Editing a nanobody against a LuxR family regulator

The target was a LuxR family transcriptional regulator from Rhodospirillales, possibly a single domain of it: MNDGQADIPSLTPREKQCLTHLALGLRVQELADRIGISTKTAEKQIASARKKLGAATRDQAVAIAINLKLI

The starting binder was a nanobody (VHH): QVQLVESGGGMVQPGGSLRLSCAASGFTFSEYLMSWVRRAPGKGPEWVSDILNGGGLTWYADSVKGRFTISRDNAKNTLYLQMNSLKPEDTALYYCARLGKVRGGVGEHWGQGTQVTVSS

Folding the sequences together gives this model.
């Protein structure tokens, strides 16, 4: 059935958490410190989310995630 | 104006359960991501759990995953934390927190906390 729904890979809980914190205005270092992970881990999660969403920037990834109600 | 009042803490034995509540007022509760944060004696704040404003997404610190459940009732402006299989390491002052815009950026508004003591 071709109803026009996009096939978007699911974001993991951690990917969603990181994007949600970015959407709230936290810097990567701040969100990492808050949830008890390394900045490097947070950067990897955000990069993975960007790739899955086809986003060129973090801001675009957040906007796409919000528009698709993933966060 | 913004008030967060935690309750439900107490003393329990290891393996016991407690349910924390947080009564929110002074803001539109349903529009905010809410959190539980705890502070053990001699330690800084440790994030425990988040719940999205609509309640559809939750997140947990690895140390509590599978044992704690965050929930909210937006009609009652109340946040909950069900804590099962409690361990001495869970002993802490537990705070309800609102994550969002504050003076000078993004931050948390905290309640006064409710004490949880897990004694062997």
């Amino acid at each position: 059935m071709n109803d026009g729904q996009a096939d978007i890979p699911s974001l993991t809980p951690r990917e969603k958490q990181c994007l949600t914190h970015l959407a709230l205005g936290l810097r990567v270092q701040e969100l990492a410190d808050r949830i008890g992970i390394s900045t490097k881990t947070a950067e990897k999660q955000i990069a993975s989310a960007r790739k899955k969403l086809g986003a060129a920037t973090r801001d675009q990834a957040v906007a796409i995630a919000i528009n698709l109600k993933l966060i | 104006q913004v008030q967060l009042v935690e309750s439900g803490g107490g003393m329990v034995q290891p393996g016991g359960s407690l349910r924390l509540s947080c009564a929110a007022s002074g803001f539109t509760f349903s529009e905010y991501l809410m959190s539980w944060v705890r502070r053990a004696p001699g330690k800084g704040p440790e994030w425990v759990s988040d719940i999205l404003n609509g309640g559809g997404l939750t997140w947990y610190a690895d140390s509590v995953k599978g044992r704690f459940t965050i929930s909210r009732d937006n009609a009652k402006n109340t946040l909950y934390l069900q804590m099962n299989s409690l361990k001495p390491e869970d002993t802490a002052l537990y705070y309800c927190a609102r994550l969002g815009k504050v003076r000078g950026g993004v931050g948390e508004h905290w309640g006064q906390g409710t004490q949880v003591t897990v004694s062997s």

The site was largely helical. It offered the nonpolar target residues P13, A23, L24, I35 and I66, the polar Q17 and T20, and the positively charged K16 and R34, with L26, L70 and I71 in loops. Numbering here runs sequentially along each chain, without an antibody scheme. Every structure and every effect on binding was computed, and none was measured.

In the starting model, the binder met target R34 with salt bridges from D50 and E108, a hydrogen bond from S35 and packing from L99. Binder L33, L99 and V106 gathered around target L24, while framework W47 lay against target Q17 and I35. In CDR2, the second of the binder's three recognition loops, L57 and W59 covered the area around target K16. Each trial edited the best design so far, called the parent.

When trial 1 put L99I/E108Y into the binder's CDR3, predicted affinity fell. L99 had rested against target L24 and R34, and E108 had paired with the charge of R34. The variant could not be placed reliably, so its contacts were unknown. Either moving the branch in side chain 99 or removing the acid could have been responsible.

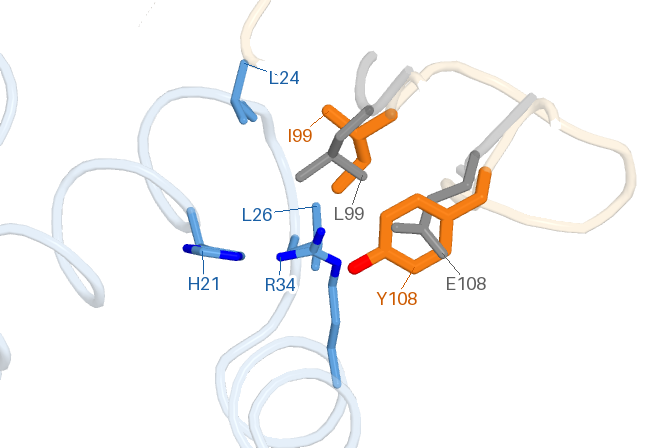
L99I/E108Y, with old side chains in gray, new ones in orange, and target H21, L24, L26 and R34 in blue. The close-ups each come from a single predicted structure, whose polar contacts are dashed; the description keeps to bonds found in a majority of the models.

With V106I/G107S engineered into CDR3 in trial 2, the target was predicted to find the binder a far tighter partner. V106 had touched target L24, G25 and L26. I106 lay against both leucines and formed a backbone-to-backbone hydrogen bond with L24. Position 107 made no lasting contact before or after, and binder E108 lost its salt bridge to target R34. The larger nonpolar side chain plausibly suited the leucines, but serine may also have shaped the loop, so neither edit could take sole credit. Both were carried forward.

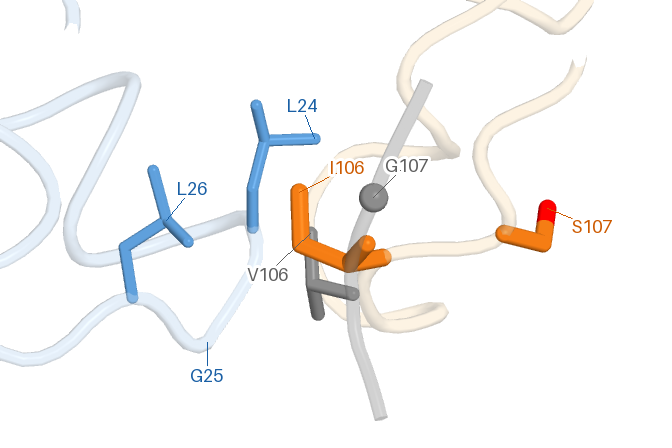
V106I/G107S beside target L24, G25 and L26.

As for L57F in trial 3, the binder was predicted to hold the target far more loosely. In CDR2, L57 had leaned on target K16, whose long hydrocarbon stem can make nonpolar contacts. The phenylalanine variant had no dependable pose. A flat, rigid ring may have matched that surface less well than leucine did.

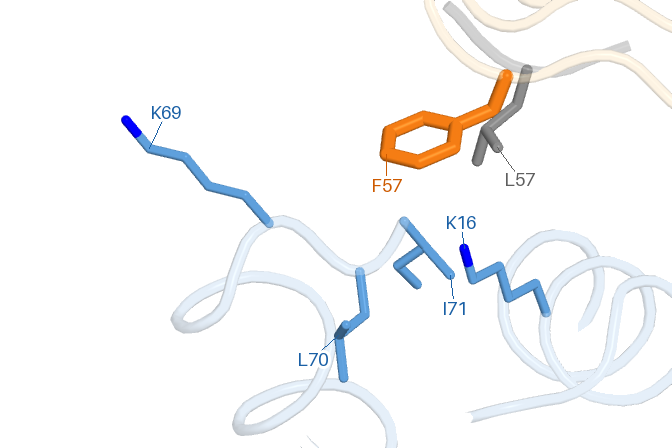
L57F near target K16, K69, L70 and I71.

The R103G variant of trial 4, set against the parent, was a weaker predicted binder. This CDR3 arginine had made a main-chain hydrogen bond to the backbone of target A23 and had lain against A63 and I66. Glycine kept the bond and lost the packing, suggesting that arginine supplied useful contact surface even without a charged partner.

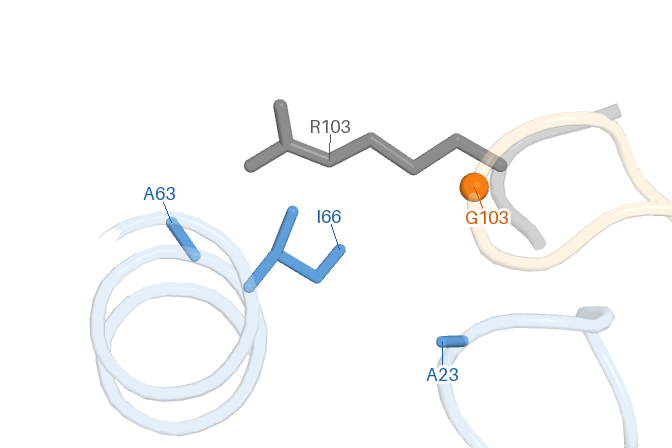
R103G with target A23, A63 and I66.

When trial 5 introduced S35Q/L57W, computed affinity fell sharply. Binder S35, in CDR1, had hydrogen-bonded to target R34, and L57 had touched target K16. Glutamine can also hydrogen-bond, but at a longer reach, and tryptophan is much bulkier than leucine. With no reliable model of the complex, the loss could not be traced to either.

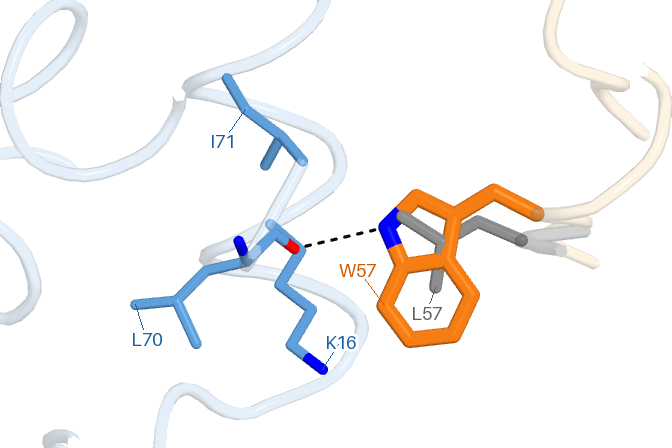
L57W near target K16, L70 and I71.

Once L52I/W59F was built into CDR2 in trial 6, the target was expected to find the binder a much looser partner. Position 52 went from grazing target T20 and I71 to grazing only T20. F59 preserved tryptophan's packing against target K16, Q17 and T20, but lost the hydrogen bond to the P13 backbone. Elsewhere, binder L33 gained contact with target L24, and binder R103 left target A63. Phenylalanine lacks the ring NH that tryptophan can donate, a plausible cause that the paired edits left unproven.

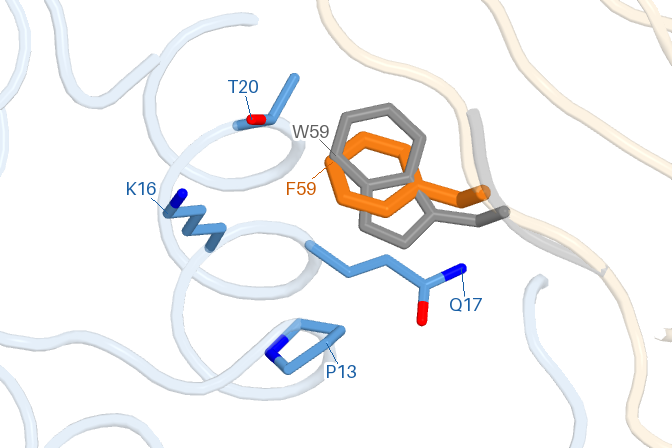
W59F with target P13, K16, Q17 and T20.

In the case of V102W, trial 7, modelled binding was far looser. The parent's valine, in CDR3, had sat against target I66, and the variant could not be positioned with confidence. Both side chains are hydrophobic, so size or shape was the likelier difficulty.

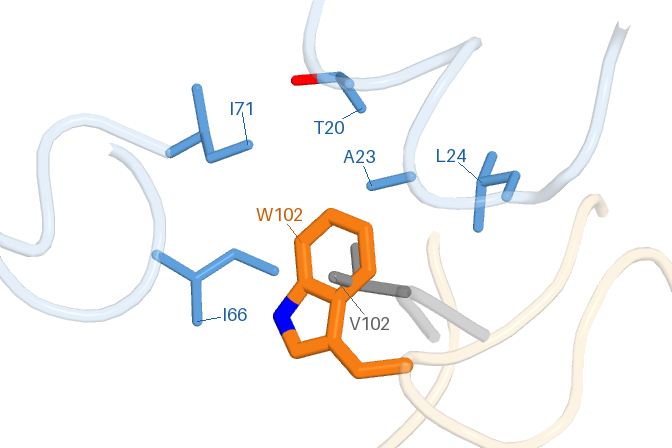
V102W among target T20, A23, L24, I66 and I71.

Compared with the parent, the L57E/G105H variant of trial 8 was a far weaker binder in the prediction. E57 stayed against target K16 and added a salt bridge to it, while CDR3 position 105 still only brushed target L24. Binder D50 gained a hydrogen bond to target Q17 and binder L52 settled against target I71, but binder I106 lost its packing with target L24. That nonpolar contact may have mattered more than the gains, since a new charge pair must repay the cost of shedding water.

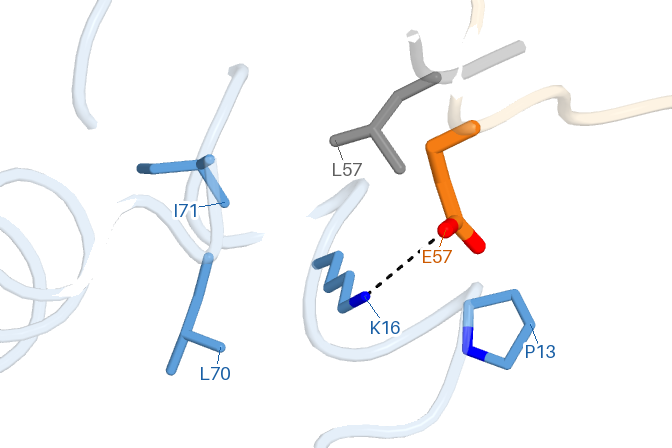
L57E near target P13, K16, L70 and I71.

When K101R/V102I went into CDR3 in trial 9, predicted affinity dropped steeply. K101 had only skimmed target A23 and L24, whereas R101 pressed against L24 and G25. I102, however, lost valine's contact with target I66 and found no replacement. Binder R103 also left target A63, while binder L33 gained target L24. The loop seemed to have traded contact near I66 for contact near L24, apparently a poor exchange.

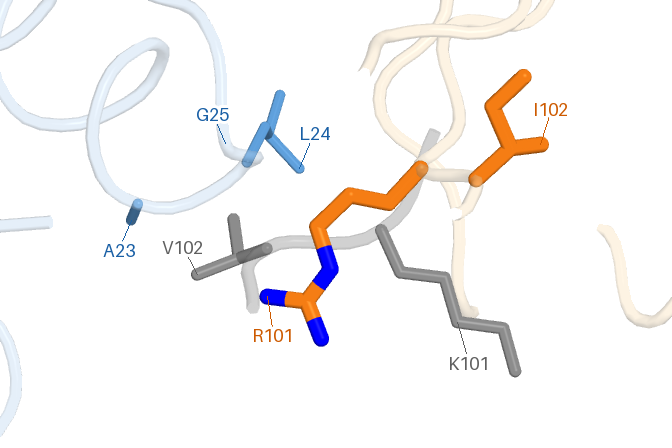
K101R/V102I beside target A23, L24 and G25.

With W59T engineered into CDR2 in trial 10, the target was predicted to find a far looser partner. W59 had spanned target K16, Q17 and T20 while bonding to the backbone of P13. No trustworthy pose emerged for the variant. Threonine has a hydrogen-bond donor, but was probably too short to reach the same acceptor or cover the same stretch of helix.

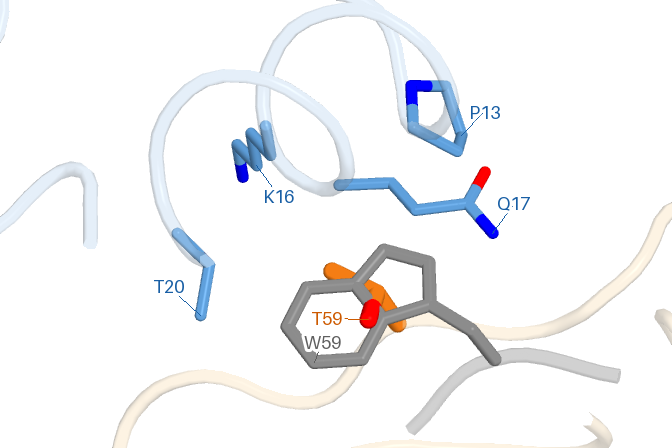
W59T with target P13, K16, Q17 and T20.

As for G100S in trial 11, computed binding was much weaker. This CDR3 glycine had made only glancing contact with target L24, and the variant's placement was uncertain, so contacts did not explain the result. Glycine permits tight spaces and backbone angles that other residues resist, and the loop may have needed that freedom.

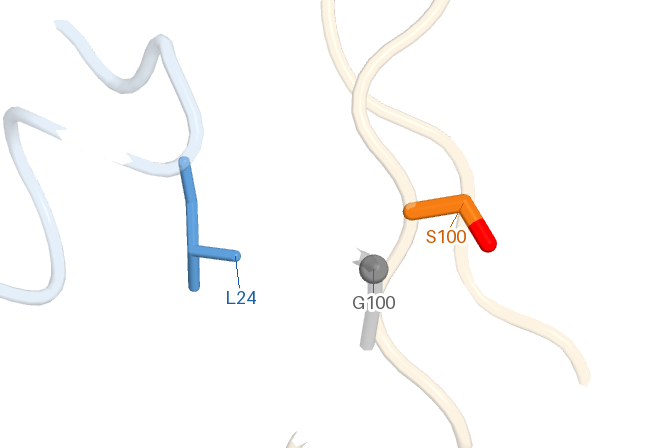
G100S beside target L24.

The L57W/G105N variant of trial 12 was predicted to be a far weaker binder than the parent. Binder L57 had rested on target K16, and G105 had hardly reached target L24. No settled pose showed what replaced those contacts. Both edits added bulk, and either could have disturbed the fit.

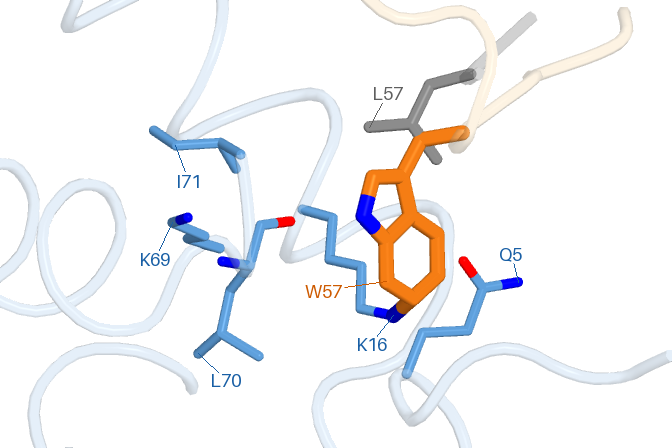
L57W with target Q5, K16, K69, L70 and I71.

When trial 13 put I106Y into CDR3, predicted affinity rose. Tyrosine retained the backbone hydrogen bond with target L24 and the packing against L24 and L26, and it also reached R34. Binder L33 gained contact with target L24, while binder R103 lost target A63. Those two shifts had also accompanied the losses in trials 6 and 9, so the new reach was the likelier explanation: an aromatic ring can lie against both leucine and arginine. I106Y was carried forward, alongside G107S.

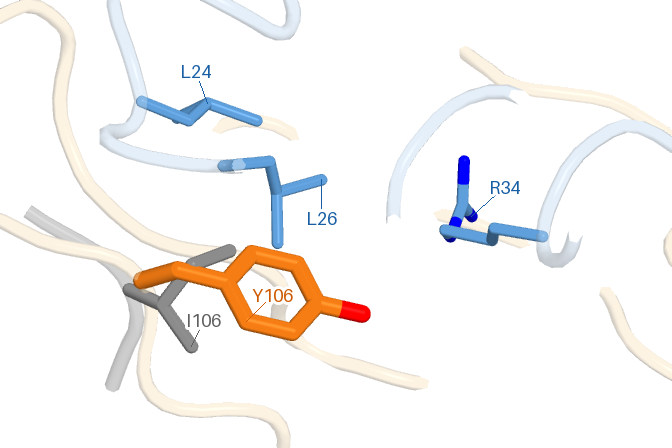
I106Y with target L24, L26 and R34.

Once D50T/L57D was built into CDR2 in trial 14, the target was expected to find the binder far looser than the new parent. The edits removed the acid that had paired with target R34 and put a short acid in place of the leucine against target K16. The variant had no reliable pose. Losing either the salt bridge or the nonpolar contact could have accounted for the drop.

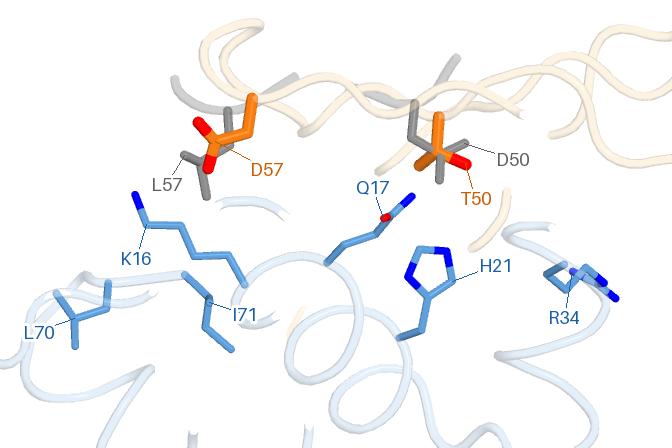
D50T/L57D near target K16, Q17, H21 and R34.

In the case of G100N/Y106L, trial 15, modelled binding was much looser, and the new CDR3 contacts could not be established. Leucine removed the ring that had covered target L24, L26 and R34, while asparagine replaced a glycine that scarcely met L24. Given the result for G100S alone, losing that glycine may have been enough.

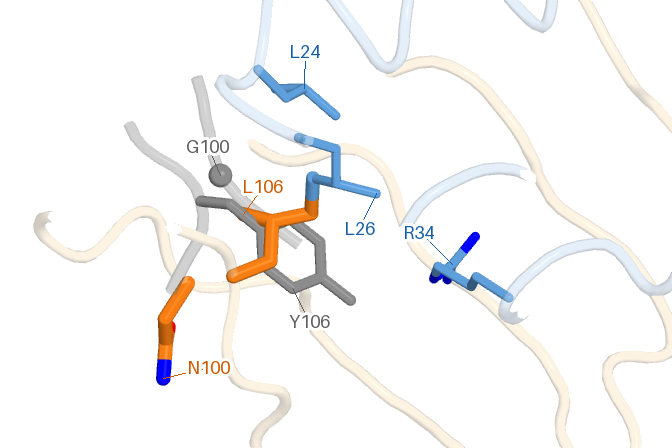
G100N/Y106L beside target L24, L26 and R34.

Set against the parent, the L57W/Y106V variant of trial 16 was a far weaker predicted binder. W57 still lay against target K16, so a large ring could be accommodated there. V106 kept the backbone bond to target L24 and touched L24 and L26, but fell short of R34. Binder W47 and D50 gained contacts with target Q17, and binder L33 lost target L24. The result fitted a benefit from tyrosine's reach, although L57W had appeared in other large losses too.

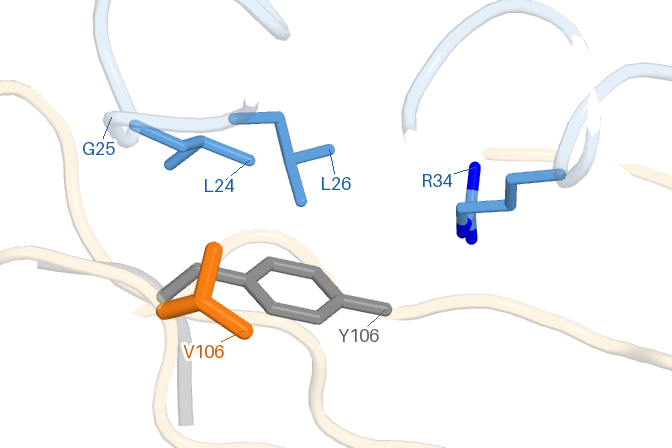
Y106V with target L24, G25, L26 and R34.

When G105T went into CDR3 in trial 17, computed affinity fell. Threonine, like glycine, only brushed target L24, but the neighbouring binder Y106 lost its contact with target R34. A branched residue restricts the backbone, and may have turned the tyrosine away.

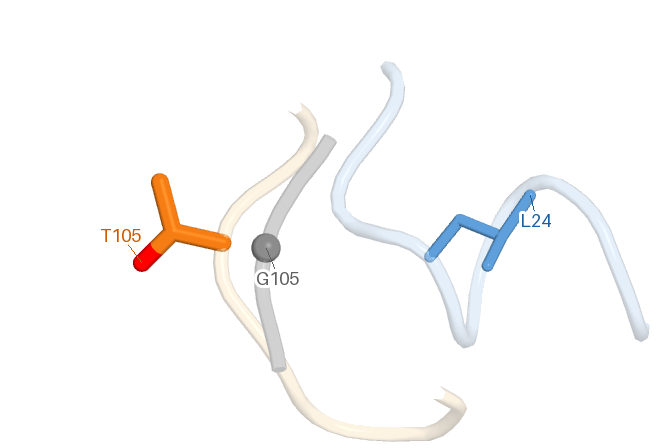
G105T beside target L24.

With S35W/G100Y engineered into the binder in trial 18, the target was predicted to find it a far looser partner. Large rings replaced the CDR1 serine that had hydrogen-bonded to target R34 and the CDR3 glycine near target L24. Crowding or a distorted loop was plausible, but no dependable structure was available to tell them apart.

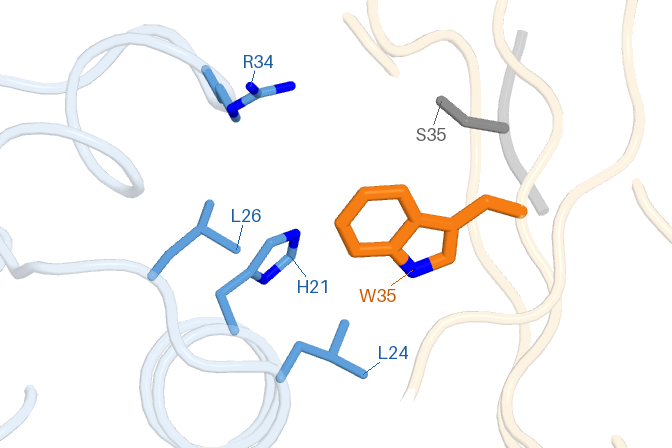
S35W near target H21, L24, L26 and R34.

The best design overall came from trial 13 and differed from the start by V106Y/G107S. Its interface was modelled with confidence, and its predicted binding was far better than that of the start.

Its sequence was: QVQLVESGGGMVQPGGSLRLSCAASGFTFSEYLMSWVRRAPGKGPEWVSDILNGGGLTWYADSVKGRFTISRDNAKNTLYLQMNSLKPEDTALYYCARLGKVRGGYSEHWGQGTQVTVSS

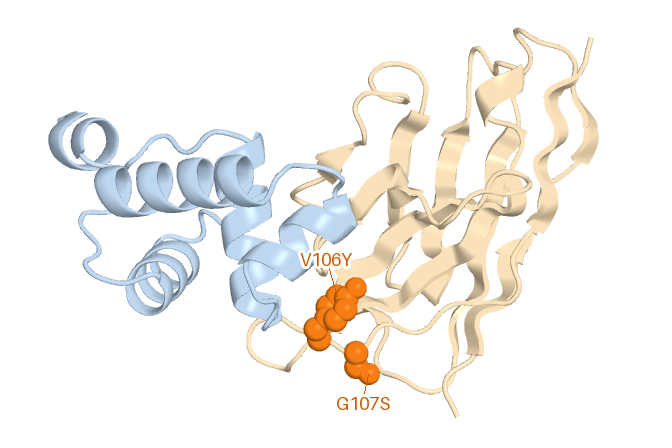
The whole final complex, with the target in pale blue, the binder in pale orange, and the side chains changed by V106Y/G107S as orange spheres.

The predictions favored a binder that surrounded target L24 and R34. Binder L33 and L99 supplied nonpolar packing, a small polar S35 and an acidic D50 engaged the arginine, and an aromatic Y106 linked it to target L24 and L26. The salt bridge from binder E108 appeared dispensable, and S107 was retained without ever being tested alone. Along target P13 to T20, the predictions favored tryptophan at binder position 59, with its broad ring and hydrogen-bond donor, and leucine at 57. Framework W47 covered target R34 and I35. At target I66, the preference was for the binder's compact V102 and long R103, the latter also bonding to the backbone of target A23.

The predictions disfavored aromatic or acidic residues at binder position 57, smaller ones at 59 or 103, larger ones at 35 or 102, and removal of the acid at 50, though several of these were tested only in pairs. They also favored keeping glycine at 100 and 105, which hardly met the target but probably let CDR3 place the side chains that did.